# Mutating a minibinder against a Salmonella fimbrial protein

The target was a fimbrial protein from Salmonella enterica.

Target sequence: MKTIAMLLACSIPLAHAGTAGDFKIPITVTEDPCLLTTPTVTNSDIKVSELKTGHKGEVELSFSGCTAGETVDIQATATSDNSSAIDVFLAKDTVDQGTSINNTVTLAGLNIEASGTTTSKLYYNIKAVDKTKPSALVGKSNVNIALTYTYQ

Starting binder: SREAIEAALRLYSPEDRARILRLLDEMDRTTDPEVQVRDMEELVEIHRKYPIPRSSTIPALAQTVANARAAGRPANLELFKRLIIIHGEQLQQ

Backbone model:
Amino acid sequence: MKTIAMLLACSIPLAHAGTAGDFKIPITVTEDPCLLTTPTVTNSDIKVSELKTGHKGEVELSFSGCTAGETVDIQATATSDNSSAIDVFLAKDTVDQGTSINNTVTLAGLNIEASGTTTSKLYYNIKAVDKTKPSALVGKSNVNIALTYTYQ
Amino acid sequence: SREAIEAALRLYSPEDRARILRLLDEMDRTTDPEVQVRDMEELVEIHRKYPIPRSSTIPALAQTVANARAAGRPANLELFKRLIIIHGEQLQQ
Repeated sequence: MKTIAMLLACSIPLAHAGTAGDFKIPITVTEDPCLLTTPTVTNSDIKVSELKTGHKGEVELSFSGCTAGETVDIQATATSDNSSAIDVFLAKDTVDQGTSINNTVTLAGLNIEASGTTTSKLYYNIKAVDKTKPSALVGKSNVNIALTYTYQ
Repeated sequence: SREAIEAALRLYSPEDRARILRLLDEMDRTTDPEVQVRDMEELVEIHRKYPIPRSSTIPALAQTVANARAAGRPANLELFKRLIIIHGEQLQQ
């Protein structure tokens, strides 16, 4: 005498932990731009004789909006509106300022402060192209400095 | 210099190197500002194929082209050419 025939369908398996659903959040991540704060500069009144030996100067560059705690390299490129007659040479310090023949320089390894700022000096030497007549030098023109950054 | 440009293009594909040099040569030969601006636009599009992480050099090339297009003529072509050299050198680092 054995009566065992209970075949009831079990209730739904409810062990679907972690399968209620999923979704994706698309994100786009971009680098913080490291932007020049326009420096304060004064007009230079340069004599022809000074251009022939070189007019040296400096400008303090300030960058903001940069990623704090990172290191950045700044590439500076100089051009002259009167490039056939006037050269602009750049240097990272005064040691090379008088002898540089480079229109570009890298201000390397700038540490970005917690505020997202960094600063560096740029040194320049404005010189007449060799054998240029005074008539090609006299007048108003601009020296243009373009800056790009690269995070390390 | 031409030597500096060629050295800077070492990591570009052979096709892109040839195309860059051809465009730079055309820009030097022509006096037509619209041809010069079109050549600059094409040069930027080639460079977008060679991104450098965390660098503003391609954005700077693009801005120089945007300024040239707005003016209807090149605006600081010397800077544009120097940025091409800088980009190629950064690519090799």

All structures and changes in binding described here were predicted, not measured.

## R54M/E78D

For binding to the target, R54M/E78D was predicted to be strongly detrimental. The binder's loop residue R54 had formed salt bridges with target E31 and E70 and paired its backbone with target Y151, while E78, in helix 5, lay against target T79. The mutant could not be placed reliably. Methionine cannot form salt bridges, a likely cost, though the shorter aspartate may have contributed.

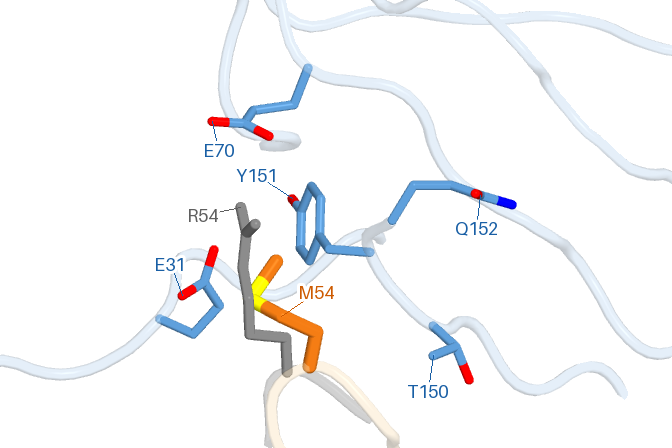
R54M overlaid on the earlier pose near target E31, E70 and Y151, with the old side chain gray, the new one orange and target residues blue. Throughout, dashed lines are the polar contacts of just the one model drawn; the text follows the consensus of the predictions, so the two can differ.

## A60L/E78P

Against the target, A60L/E78P made for a far worse predicted binder, with no dependable pose. A60, in helix 4, had only grazed target T148. Leucine may have crowded that spot, and proline, lacking a backbone NH, may have disturbed helix 5.

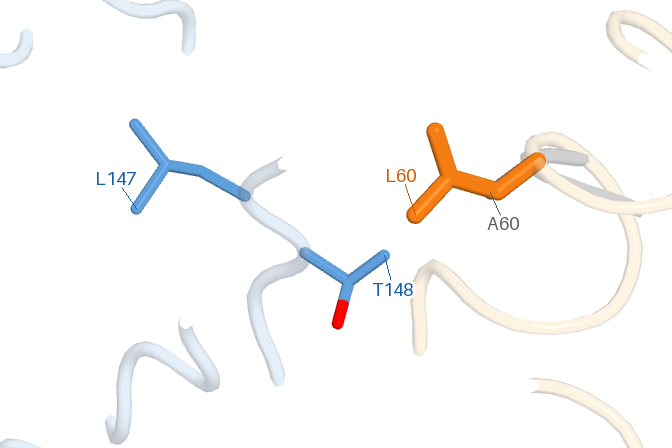
A60L overlaid on the earlier pose beside target L147 and T148.

## S56F

The binder with S56F was a far weaker predicted hit than the best design so far, still the starting one. S56, in helix 4, had nestled against target strand residue Y149, hydrogen bonding to its backbone through both main chain and side chain. Phenylalanine left the pose uncertain, suggesting that this close approach needed serine's small size and hydroxyl.

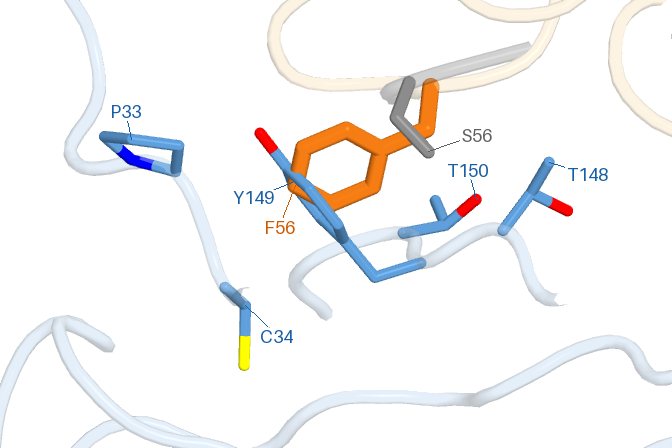
S56F overlaid on the earlier pose near target T148, Y149 and T150.

## S56T/A60L

S56T/A60L was predicted to harm binding severely, and no convincing complex emerged. Threonine kept a hydroxyl, but its extra methyl may not have fitted against target Y149. Leucine beside target T148 could equally have been responsible.

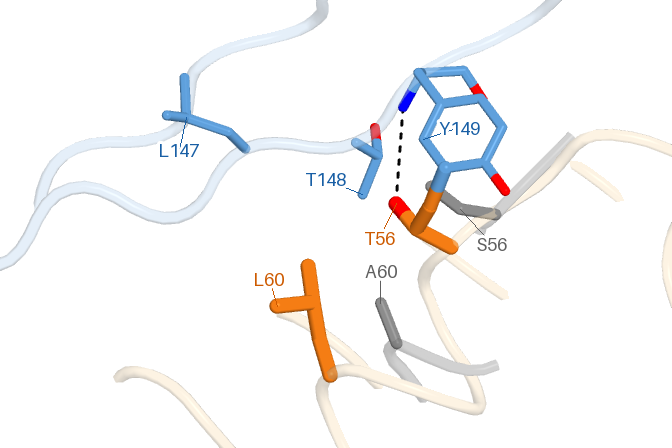
S56T/A60L beside target L147, T148 and Y149.

## R54G/Q90N

R54G/Q90N made for a much poorer binder in the model, with no settled placement. Glycine removed the side chain that reached target E31 and E70, and probably loosened the loop. Asparagine may also have been too short to keep the hydrogen bond from binder Q90 to target T150.

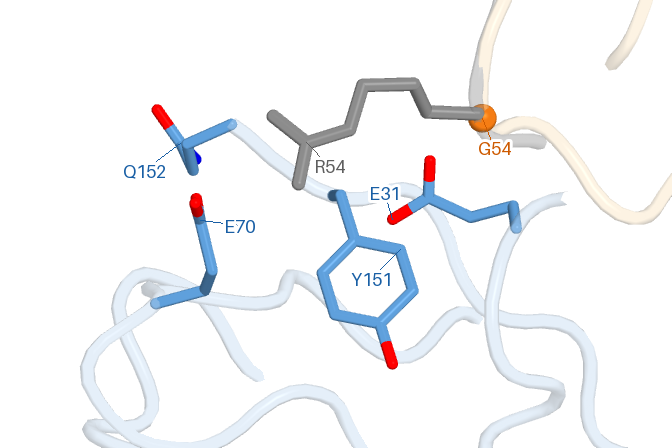
R54G overlaid on the earlier pose near target E31, E70 and Y151.

## R54Y/L79Y

The binder with R54Y/L79Y was a far weaker predicted hit, again without a trustworthy pose. Tyrosine at 54 offered the target's glutamates no positive charge. L79, in helix 5, had rested on target T77 and A146, where an aromatic ring may have been too bulky.

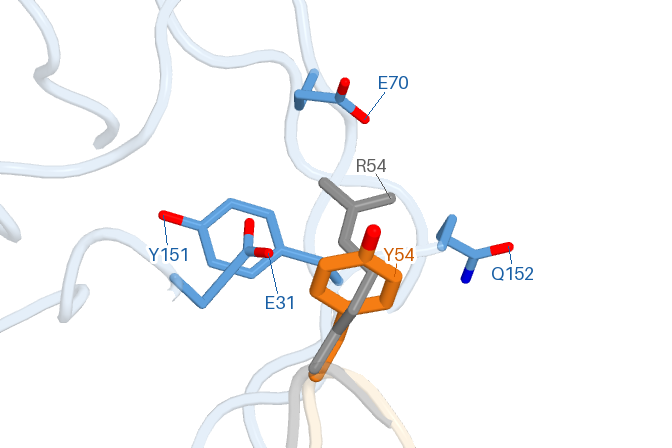
R54Y overlaid on the earlier pose near target E31, E70 and Y151.

## E78N/R82Q

For binding to the target, E78N/R82Q was predicted to be beneficial, and it became the best design so far. Where E78 had leaned on target T79, N78 hydrogen bonded to target S83. Q82 kept arginine's hydrogen bonds to target N103 and the A78 backbone, and added one to T77.

Binder L79 also gained contact with target A78 and T79, and binder T57 with target T148. The shorter, neutral amides perhaps let helix 5 settle closer to this hydroxyl-rich surface, though neither mutation was tested alone.

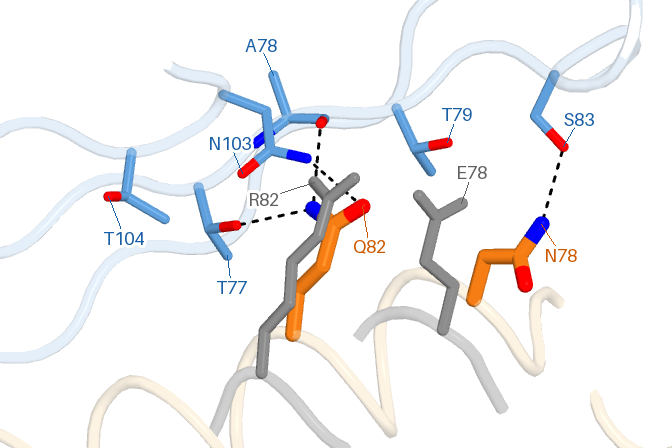
E78N/R82Q with target T77, A78, T79, S83 and N103.

## R54K/I86V

Added to E78N/R82Q, R54K/I86V made for a far worse predicted binder whose position was unresolved. Lysine kept the charge but lacked the broad guanidinium group that could span target E31 and E70. Valine trimmed I86, which had lain across target Q75, T77 and T104. Either conservative change could have caused the drop.

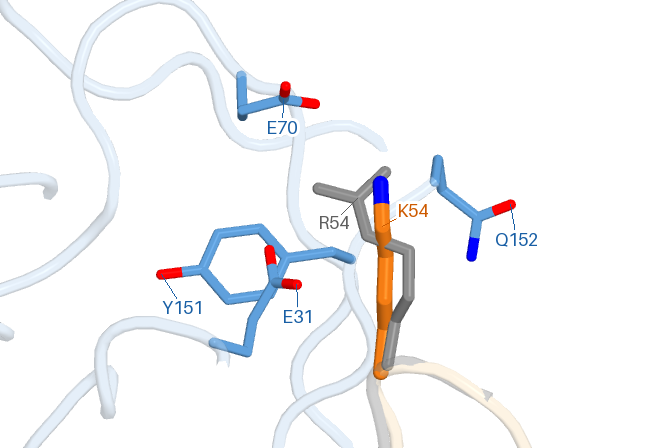
R54K overlaid on the earlier pose near target E31, E70 and Y151.

## L79R/I86P

The binder with L79R/I86P was a far weaker predicted hit than the best design so far and could not be docked with confidence. L79 had covered target T77, A78, T79, N144 and A146. Arginine brought charge to that uncharged patch, while proline removed I86's bulk and probably distorted helix 5.

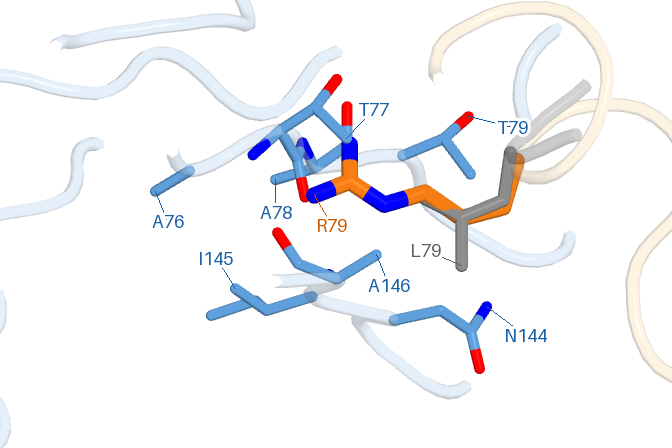
L79R overlaid on the earlier pose near target T77, T79, N144 and A146.

## V37I

V37I was predicted to be highly detrimental to binding, leaving no reliable pose. V37, in helix 3, had no lasting contact with the target, so the contacts did not explain this. The extra carbon may have upset the binder's own packing.

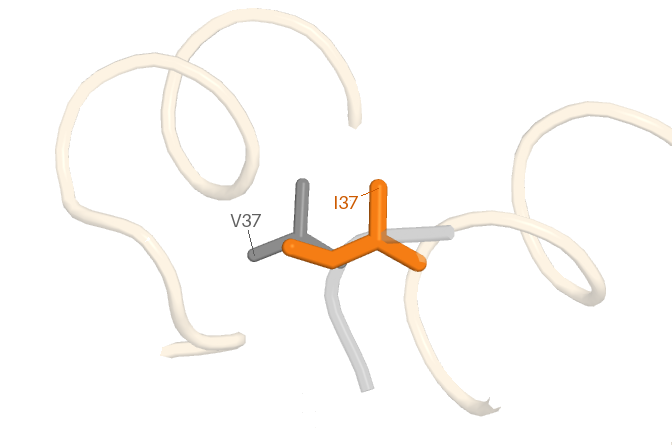
V37I, with no target residue close enough to draw.

## H47M/R73L

Against the target, H47M/R73L made for a better predicted binder and was carried forward alongside E78N/R82Q. Neither position 47, in helix 3, nor 73, in helix 5, touched the target consistently before or after. The contacts offered no explanation, although more hydrophobic side chains might have steadied the fold.

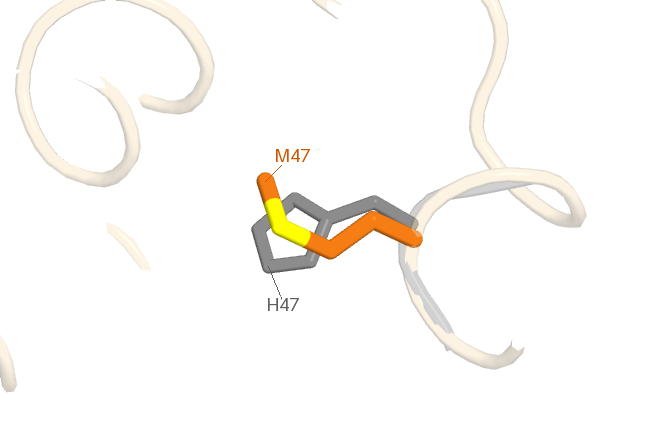
H47M, with no target residue close enough to draw.

## L79G

The binder with L79G was a much weaker predicted hit than the best design so far, and its placement was uncertain. Glycine stripped away the side chain covering the target patch around T77 and A146. With no accompanying mutation, this pointed to leucine as an anchor, though glycine also destabilizes helices.

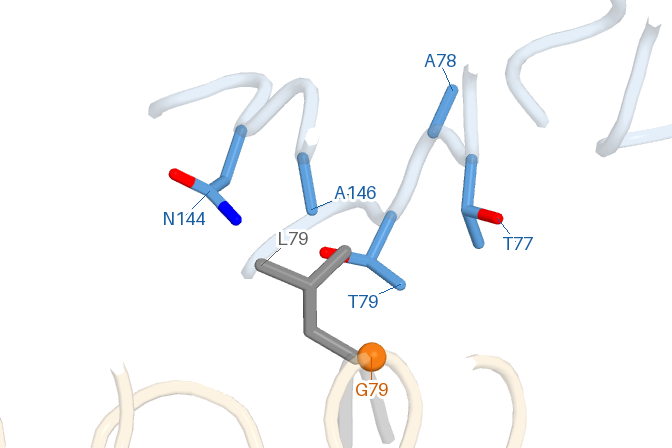
L79G facing target T77, A78, T79, N144 and A146.

## G72N

For binding to the target, G72N was predicted to be beneficial, and it joined the best design so far. The loop glycine had made no steady contact, whereas asparagine hydrogen bonded to target D81 and N144. Its amide, both donor and acceptor, plausibly suited that acid and amide pair. Elsewhere, binder S55 gained a hydrogen bond to the target Y149 backbone, while binder L83 lost contact with target A146.

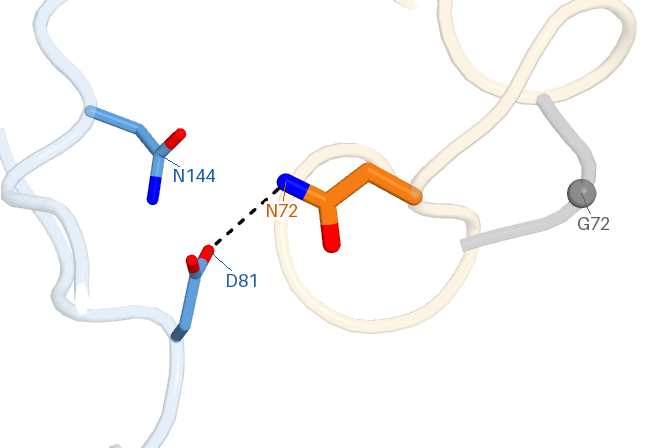
G72N with target D81 and N144, the old binder overlaid on the new pose.

## L79R

L79R alone made for a far worse predicted binder. Of leucine's target contacts, arginine retained only A146. Binder R54 also lost a hydrogen bond to the target Q152 backbone, binder N72 its bond to target D81, and binder T57 its contact with target T148. A poor fit at 79 apparently unsettled distant parts of the interface.

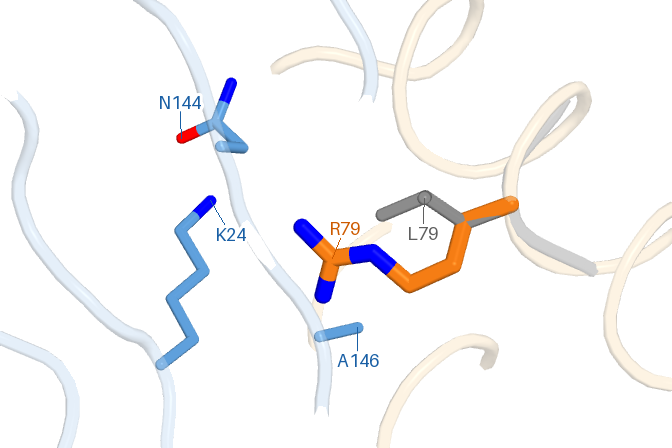
L79R near target K24, N144 and A146, the old binder overlaid on the new pose.

## L79V/I86Q

The binder with L79V/I86Q was a far weaker predicted hit than the best design so far. V79 reached only target T79, suggesting that hydrophobicity without leucine's length was insufficient. Q86 kept target Q75 and hydrogen bonded to T148, but gave up T77 and T104. The binder also lost the links from S55 to the target Y149 backbone, T57 to target T148 and N72 to target D81.

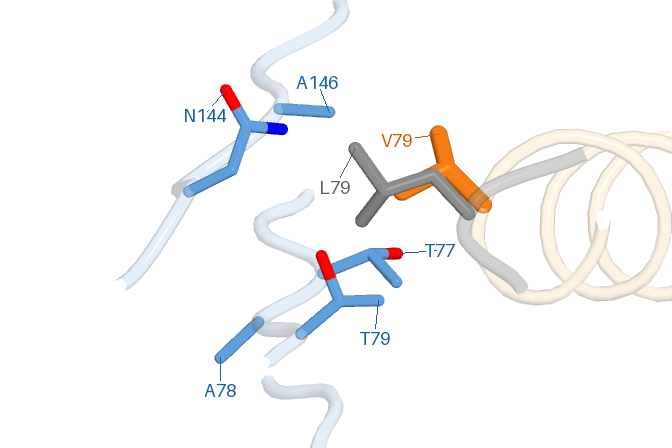
L79V facing target T77, A78, T79, N144 and A146.

## A60R/N72D

A60R/N72D was predicted to be very damaging to binding, with no credible pose. Like leucine, arginine may have been too large where A60 brushed target L147 and T148. Aspartate replaced N72's donor group with a negative charge beside target D81, inviting repulsion. Their effects could not be separated.

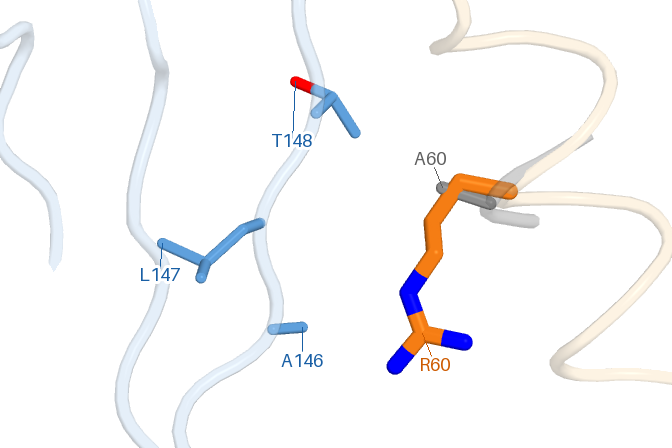
A60R beside target A146, L147 and T148.

## S56E

Against the target, S56E made for a far worse predicted binder, again with no clear placement. Glutamate is longer than serine and cannot normally donate a side-chain hydrogen bond to the backbone of target Y149. Together with phenylalanine and threonine, it suggested a site fitted closely to serine.

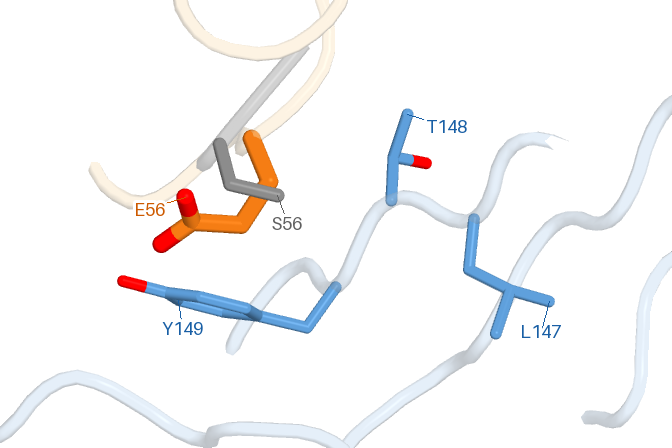
S56E overlaid on the earlier pose near target L147, T148 and Y149.

## What the target wants from a binder

The best design overall carried H47M/G72N/R73L/E78N/R82Q. It was predicted to bind far better than the starting design, with a confidently modelled interface.

Final binder: SREAIEAALRLYSPEDRARILRLLDEMDRTTDPEVQVRDMEELVEIMRKYPIPRSSTIPALAQTVANARAANLPANLNLFKQLIIIHGEQLQQ

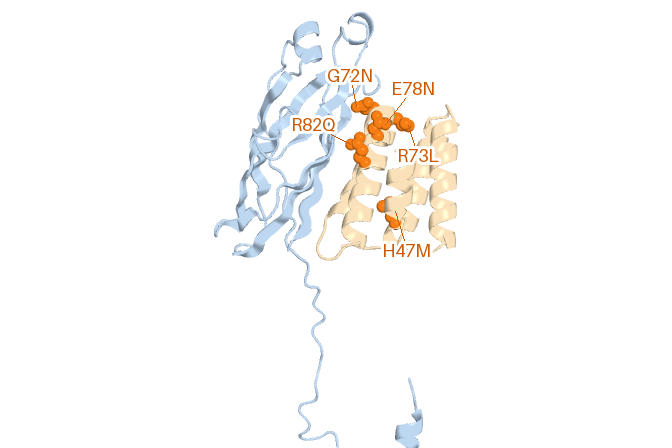
The final complex, with the target pale blue, the binder pale orange and side chains that differ from the start as orange spheres.

The predictions favored a binder whose residues 54 to 57 ran along the target strand from T148 to Y151, pairing backbone with backbone. That meant serine at 56, and probably arginine at 54 for target E31 and E70, although R54 was never mutated alone. A small residue at 60 looked safest, with the same caveat.

On helix 5, they favored leucine at 79 over the patch around target T77 and A146, and probably isoleucine at 86 against target Q75, T77 and T104. Neutral amides suited the surrounding polar groups: N72 for target D81 and N144 and, as a pair, N78 for target S83 and Q82 for target T77 and N103. Binder Q90 ended up hydrogen bonded to target Q75 instead of T150.

The predictions argued against enlarging S56, shrinking or charging L79, and, less directly, putting proline in helix 5 or an acid beside target D81. Positions away from the interface also mattered, with H47M/R73L predicted to help and even the modest V37I to hurt badly.